Substitutions in a minibinder against 5-formyltetrahydrofolate cyclo-ligase

The target is 5-formyltetrahydrofolate cyclo-ligase from Eubacteriales.

Target sequence: MFISSKVYEDAGTVCCYASFGSEVPTEEIIEESLRRGKCAAVPKVTGKQKMKFALIHSMADLKAGFHGIPEPESWCREIPKCGSKLLVIVPGVVFDRAGNRIGYGGGYYDSYLKQADCIKVGVAFDFQCVEQIVPEVHDVPVDYIITEKEMITCRQACQEIR

Starting binder sequence: QSAAERRAQRNADFAREQVAAMEALGDPSPETIAEGLEEYMRETGATPVELARAFSGLPRTPFTVLMIRFIDEQLRRERAAQ

Predicted starting complex, target first:
């Protein structure tokens, strides 16, 4: 569903977390992006509430990090936060249909996304979608949400903001 | 300080204490975690969304992810009951 979408097809660079534990699985998205010749990038924590996406050329560029959480190797190159049709897959515990989300902790994605020029795609199971989340002042909503049942276009994806 | 702010602070304190307890004990049983969350929700009226917000305010570790997984189970149960 997602990998056949126009949103995915048009992306030149796909920034996607390497799933761990009970997270929505992402390995297929990463591998398909590489197979199609897109740039694929995986997040790496770089400081308190700071992260970047680093390019990988295969899943072998990931190492097991703290508690087995996959991270790019230290030599993987950071990508810029804008230009090149950037698409970011955003994890979350809870989403609403307006694109608000509650993340897995630390505020890393909100901090990154505030400064990025990208399409933001939340990936969730259907049960993780709730009727309403009250956003906090620093929260950055997503543009789309993909579940096993549907692709949701969130309100802000319908407007281009200058 | 408003009632909503006190409620949010109580939830945040609970979340911090739960993760610290899990780190200290190492590997608590899934049943112990679920019972603790359910009891807290019953005693305080906290919703799964409110608890998700509280745990998401902590550093991401395997322990915070585990707690959030059990919160997702509560959301799934609530959805099934409707």
């Amino acid at each position: 569903m997602f990998i056949s979408s126009k949103v995915y097809e048009d992306a030149g660079t796909v920034c996607c977390y390497a799933s761990f534990g009970s997270e929505v699985p992402t390995e297929e998205i990463i591998e398909e992006s590489l197979r199609r010749g897109k740039c694929a990038a995986v997040p790496k924590v770089t400081g308190k509430q700071k992260m970047k996406f680093a390019l990988i050329h295969s899943m072998a560029d990931l190492k097991a990090g703290f508690h087995g959480i996959p991270e790019p190797e230290s030599w993987c190159r950071e990508i810029p936060k804008c230009g090149s049709k950037l698409l970011v897959i955003v994890p979350g515990v809870v989403f609403d249909r307006a694109g608000n989300r509650i993340g897995y902790g630390g505020g890393y994605y909100d901090s990154y996304l505030k400064q990025a020029d990208c399409i933001k795609v939340g990936v969730a199971f259907d049960f993780q979608c709730v009727e309403q989340i009250v956003p906090e002042v620093h929260d950055v909503p997503v543009d789309y949400i993909i579940t096993e049942k549907e692709m949701i276009t969130c309100r802000q994806a319908c407007q281009e903001i200058r | 300080q408003s009632a909503a702010e006190r409620r949010a602070q109580r939830n945040a304190d609970f979340a911090r204490e739960q993760v610290a307890a899990m780190e200290a004990l190492g590997d608590p049983s899934p049943e112990t975690i679920a019972e603790g969350l359910e009891e807290y929700m019953r005693e305080t009226g906290a919703t799964p969304v409110e608890l998700a917000r509280a745990f998401s305010g902590l550093p991401r570790t395997p322990f915070t992810v585990l707690m959030i997984r059990f919160i997702d189970e509560q959301l799934r149960r609530e959805r099934a009951a409707q």

Every structure and outcome here is a computed prediction of the interface, not a laboratory measurement.

Does R to A at position 60 make a better binder than the starting design, our first baseline?

Result: No, it is predicted to be a poorer binder. The substitution removes a long, positive side chain from a binder loop. Neither version can be placed reliably on the target, so contacts cannot explain the difference.

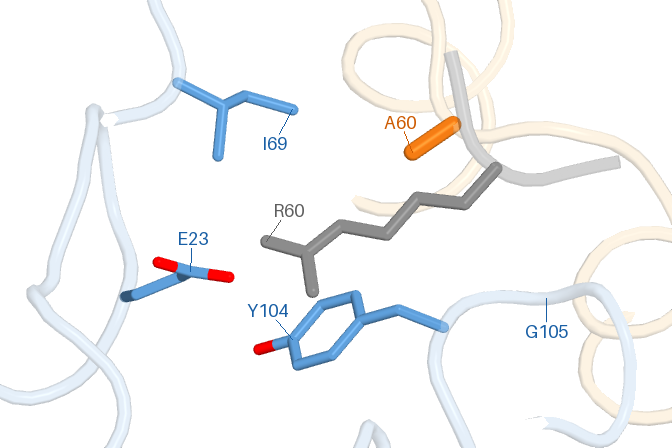
R to A at position 60, with the old side chain gray, the new one orange, and target residues E23, I69, Y104 and G105 blue. In every panel, a dashed line is a polar contact in that particular model; a bond that most other predictions lack is treated as absent in the text.

How would you characterise the effect of D to L at position 72?

Result: Favourable, with a large gain in predicted binding. The binder now has a credible position on the target, and L72, in its fourth helix, rests against target V93, F127 and Q128. This mostly nonpolar patch probably suits leucine far better than aspartate, whose charge is costly to bury. This design becomes the baseline.

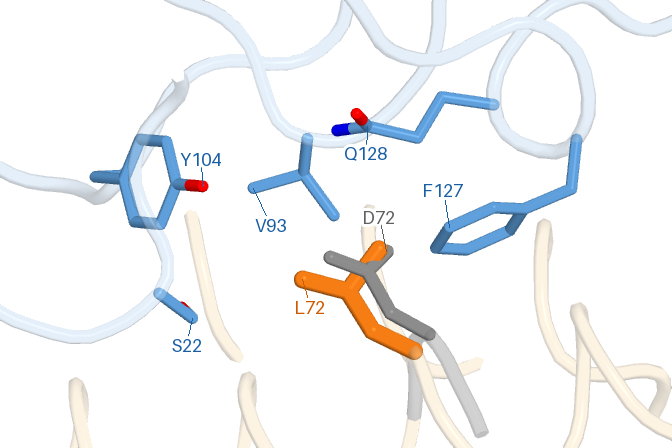
D to L at position 72, with target S22, V93, Y104, F127 and Q128.

Does L to R at position 75 improve binding, or is it a liability?

Result: It is a predicted liability. In the binder's fourth helix, L75 touches target F127 and V130, whereas arginine keeps only V130. The binder shifts, gaining contacts with target F20, V93 and G105 but losing others with H67, E136 and D139. A charged group seems poorly suited to leucine's nonpolar neighbours.

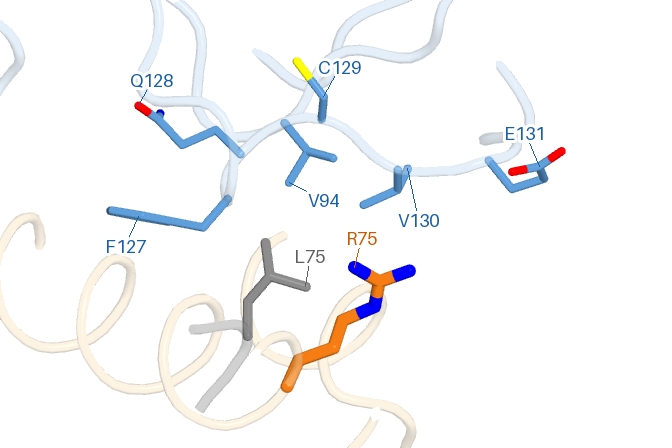
L to R at position 75, with target V94 and F127 through E131.

Does R to H at position 53 damage the interface?

Result: Yes, binding is expected to suffer. From the binder's third helix, R53 lies against target I102 and E136, hydrogen-bonds to the V134 backbone, and forms salt bridges with E136 and D139. Histidine manages only a hydrogen bond to E136, presumably because it is shorter and mostly uncharged.

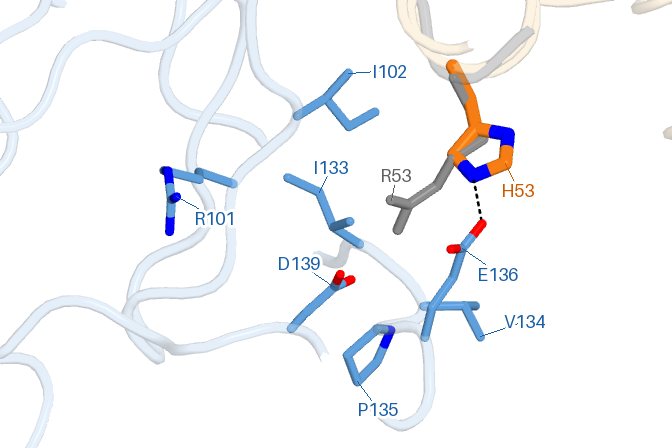
R to H at position 53, with target residues including I102, V134, E136 and D139.

Can a design with R to E at position 53 out-bind the baseline?

Result: No, it falls short in the prediction. Arginine's contacts disappear, and glutamate puts a negative charge close to target E136. Attraction to this acidic loop has probably turned into repulsion.

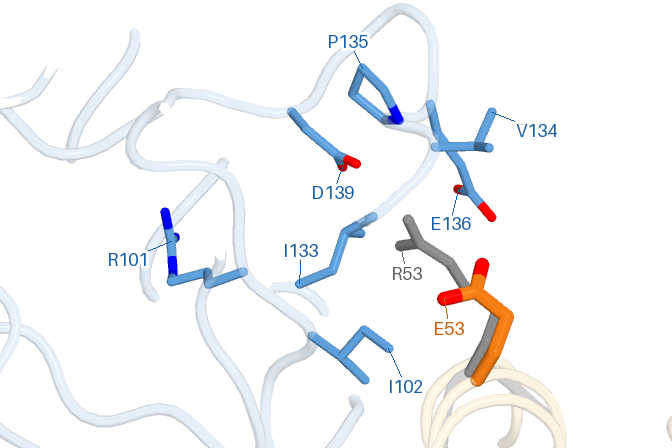
R to E at position 53, with target residues including I102, V134, E136 and D139.

Is the design with L to F at position 75 a better binder than the baseline?

Result: No, it is predicted to be far poorer. Phenylalanine keeps leucine's contacts with target F127 and V130 and adds Q128. Elsewhere, binder R69 meets target S22, while binder V49 loses target V130. The bulky ring may disturb neighbouring packing, though the contacts do not explain so large a drop.

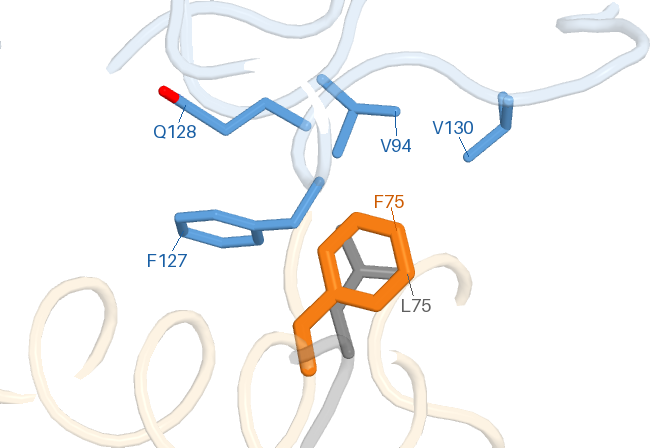
L to F at position 75, with target V94, F127, Q128 and V130.

What effect does R to L at position 53 have on binding?

Result: Strongly unfavourable, according to the prediction. The binder no longer settles into a reliable position. Leucine can supply neither the salt bridges to target E136 and D139 nor the hydrogen bond to V134, which suggests that these polar links help anchor the binder. Why it fares worse than glutamate is unclear.

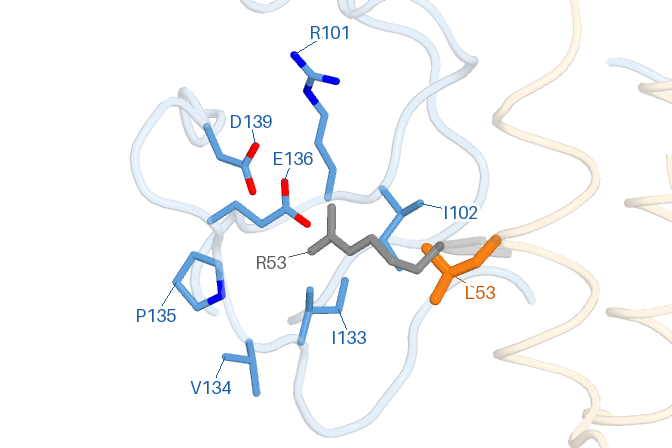
R to L at position 53, with target residues including I102, V134, E136 and D139.

Is R to K at position 60 a help or a liability?

Result: Neither; predicted binding is about the same. Binder R60 forms a salt bridge with target E23 and touches G105, while lysine lies against target Y104 instead. The new packing may offset the loss, or the bridge may contribute little. The baseline keeps arginine.

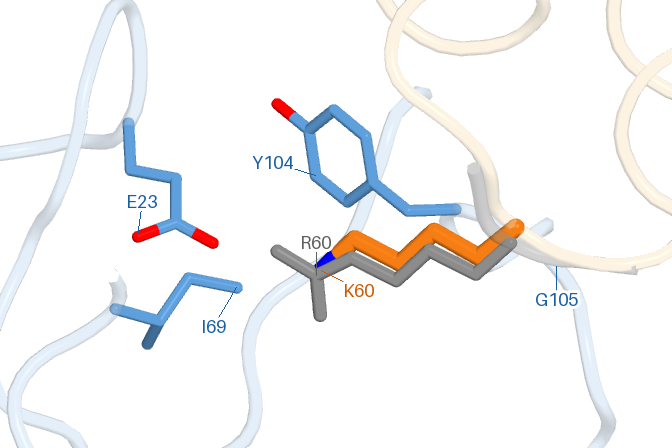
R to K at position 60, with target E23, I69, Y104 and G105.

Would you expect V to E at position 49 to harm the interface?

Result: Yes, predicted binding suffers greatly. V49, in the binder's third helix, makes a nonpolar contact with target V130. With glutamate there, the binder cannot be placed with confidence. A likely reason is that the carboxylate would have to shed water against a valine that offers nothing to pair with its charge.

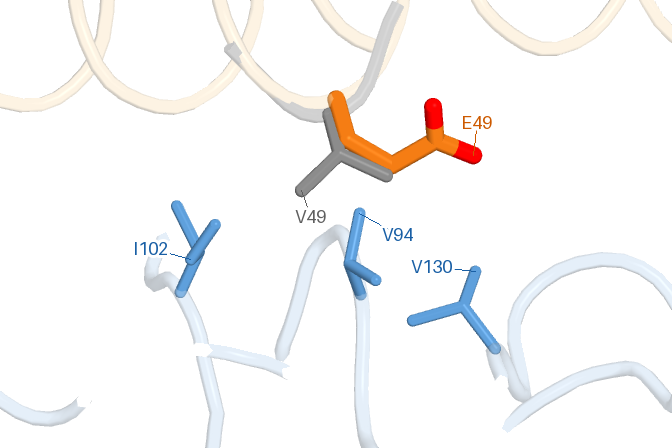
V to E at position 49, with the variant laid onto the earlier design's pose beside target V94, I102 and V130.

Can L to P at position 75 beat the baseline?

Result: No, its modelled binding falls short. Leucine's contacts with target F127 and V130 vanish, and proline finds no lasting partner. The binder shifts, with the same gains and losses elsewhere as for arginine at this position. Proline also lacks the backbone NH that helical hydrogen bonding needs, so it may distort the fourth helix.

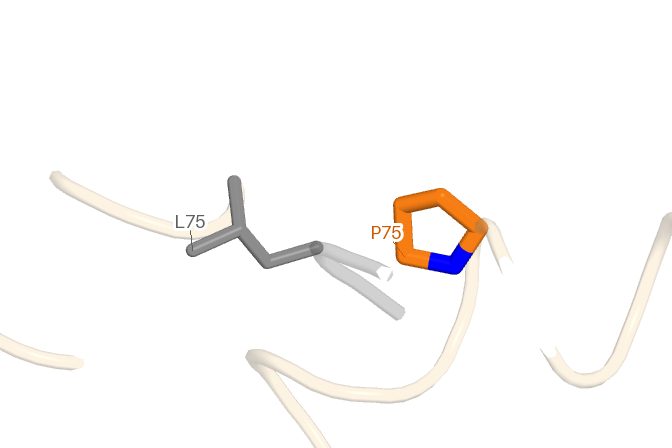
L to P at position 75, with the old binder laid onto the new pose and no target residue near enough to draw.

Does L to V at position 72 give a better binder?

Result: No, it gives a poorer one in the prediction. Leucine spans target V93, F127 and Q128, but valine reaches only F127. Both are nonpolar, so reach appears to matter as well, and valine's weaker preference for helices may add to the cost.

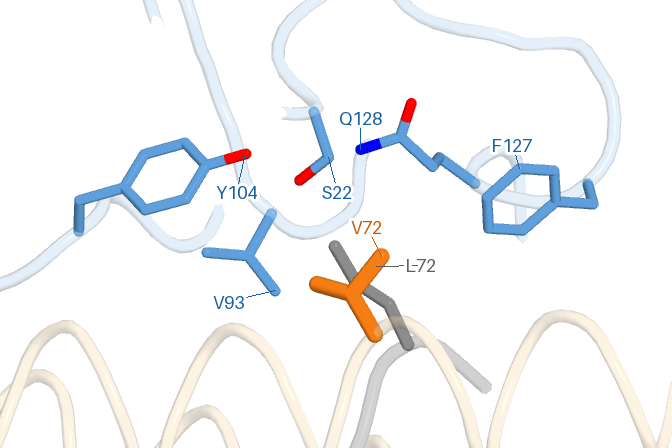
L to V at position 72, with target S22, V93, Y104, F127 and Q128.

How does S to G at position 56 affect binding?

Result: Unfavourably; computed binding suffers. S56, in the binder's third helix, only grazes target I102, G103, G105 and G106. Glycine forms a backbone-to-backbone hydrogen bond with target G105, and binder R79 gains a salt bridge with target D126. These gains do not explain the decline, but glycine's flexibility may destabilise the helix.

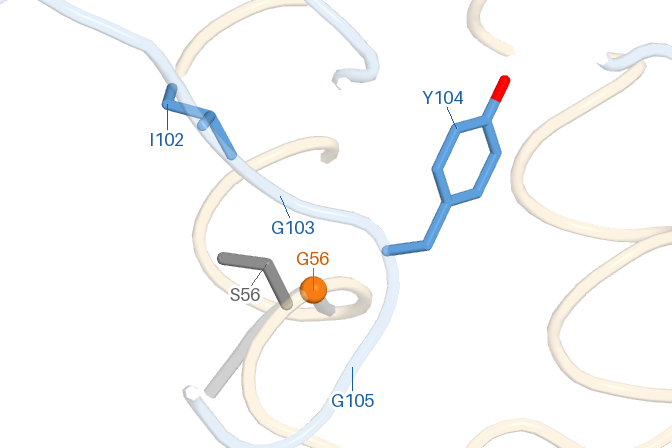
S to G at position 56, with target I102, G103, Y104 and G105.

Does I to H at position 68 help binding or hinder it?

Result: It improves predicted binding greatly. Like isoleucine, this histidine in the binder's fourth helix sits against target V93 and Y104, but it also hydrogen-bonds to the Y104 backbone. Meanwhile, binder R79 trades a hydrogen bond to the target F127 backbone for a salt bridge with D126, and binder L75 loses target F127 and V130. A ring that can both pack and hydrogen-bond plausibly suits this site, though the rearrangement may contribute too. The new baseline carries L72 and H68.

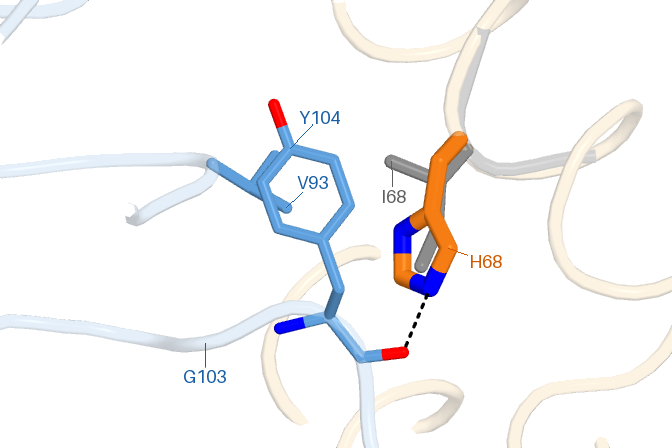
I to H at position 68, with target V93, G103 and Y104.

Does R to E at position 69 weaken the interface?

Result: No, binding is expected to hold. Either side chain, projecting from the binder's fourth helix, merely brushes target S22, which probably explains why reversing the charge matters so little. The baseline keeps R69.

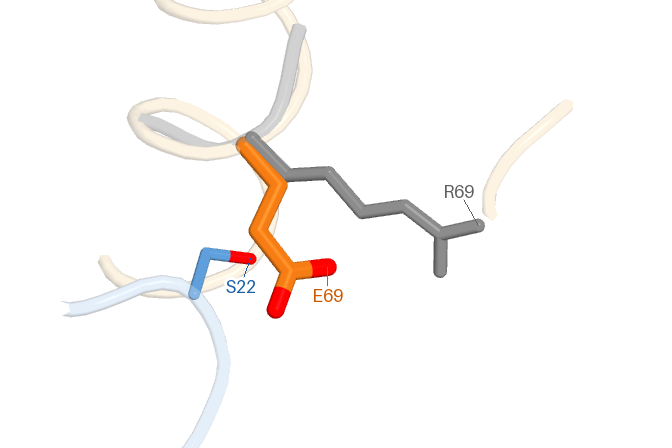
R to E at position 69, with target S22.

Can the design with V to D at position 65 out-bind the baseline?

Result: Yes, it is predicted to. Valine, in the binder's fourth helix, has no consistent contact with the target, and aspartate makes only glancing contact with target F20 and Y104. That hardly explains the gain, although a polar residue may be more comfortable at the edge of the interface. D65 joins L72 and H68 in the baseline.

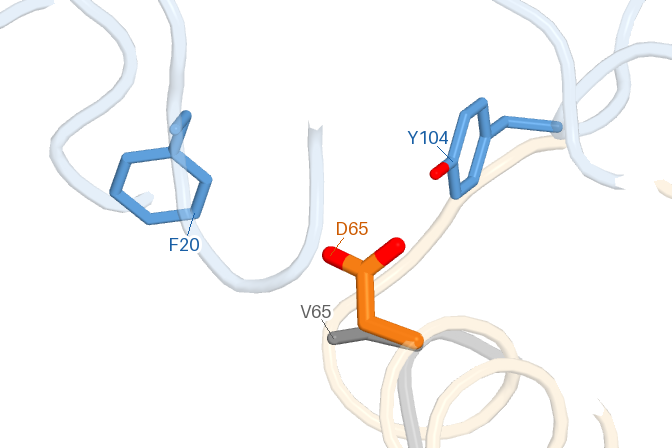
V to D at position 65, with target F20 and Y104.

Is the binder better with A to F at position 52?

Result: No, it is predicted to be much poorer. A52, in the binder's third helix, fits against target I102, and phenylalanine reaches V93 and V94 as well. Binder S56 and R79 gain hydrogen bonds to the target backbone, but binder L58 loses its backbone hydrogen bond with target G106, and R79 its salt bridge with target D126. The ring probably acts as a wedge where a small side chain fits better, so alanine stays.

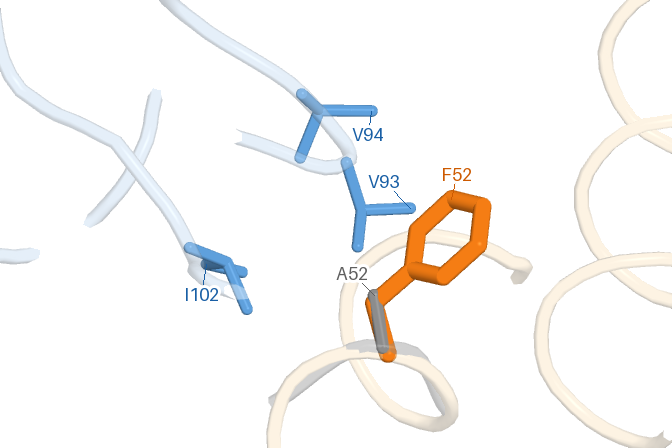
A to F at position 52, with target V93, V94 and I102.

The best design overall combines D to L at position 72, I to H at position 68 and V to D at position 65. Its interface is modelled with confidence, and it is predicted to bind far better than the start.

Final binder sequence: QSAAERRAQRNADFAREQVAAMEALGDPSPETIAEGLEEYMRETGATPVELARAFSGLPRTPFTDLMHRFILEQLRRERAAQ

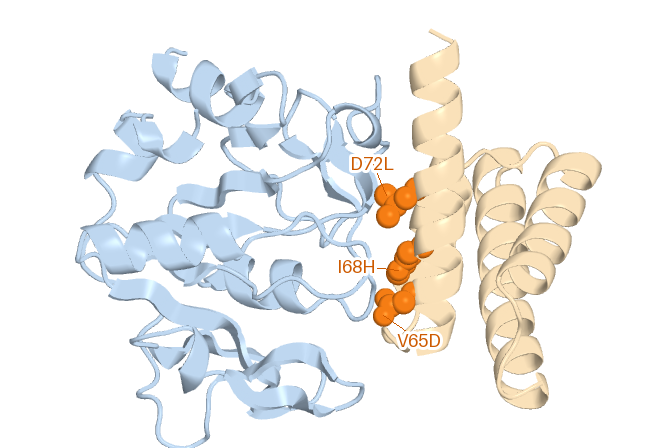
The whole final complex, with the target pale blue, the binder pale orange, and side chains that differ from the start as orange spheres.

What, then, does this target want from a binder? The predictions favor nonpolar side chains of suitable size: binder L72 against target V93, F127 and Q128, binder V49 against target V130, and the small binder A52 against target I102. At position 68 they favor histidine, which still lies against target V93 and Y104 in the final model, although its hydrogen bond is no longer seen.

Around that core, they favor positive side chains facing the target's acidic residues. Binder R53, paired with target E136 and D139, outperforms every replacement tried. Binder R60 pairs with target E23, though lysine does about as well, and binder R79 pairs with target D126. Binder L58, P62 and R76 meet target G106, H67 and F127 respectively, but like R79 they are untested by substitution. At the margins, aspartate is preferred to valine at position 65, and position 69 accepts either charge.

The predictions argue against negative charge at binder positions 49, 53 and 72, a shorter side chain at 72, a bulky ring at 52, and glycine at 56. They also prefer leucine at 75 to arginine, phenylalanine or proline, although those comparisons predate H68 and the loss of that leucine's target contacts. As phenylalanine at 52 and 75 suggests, touching more of this target is worth less than fitting it without disturbing the neighbouring contacts.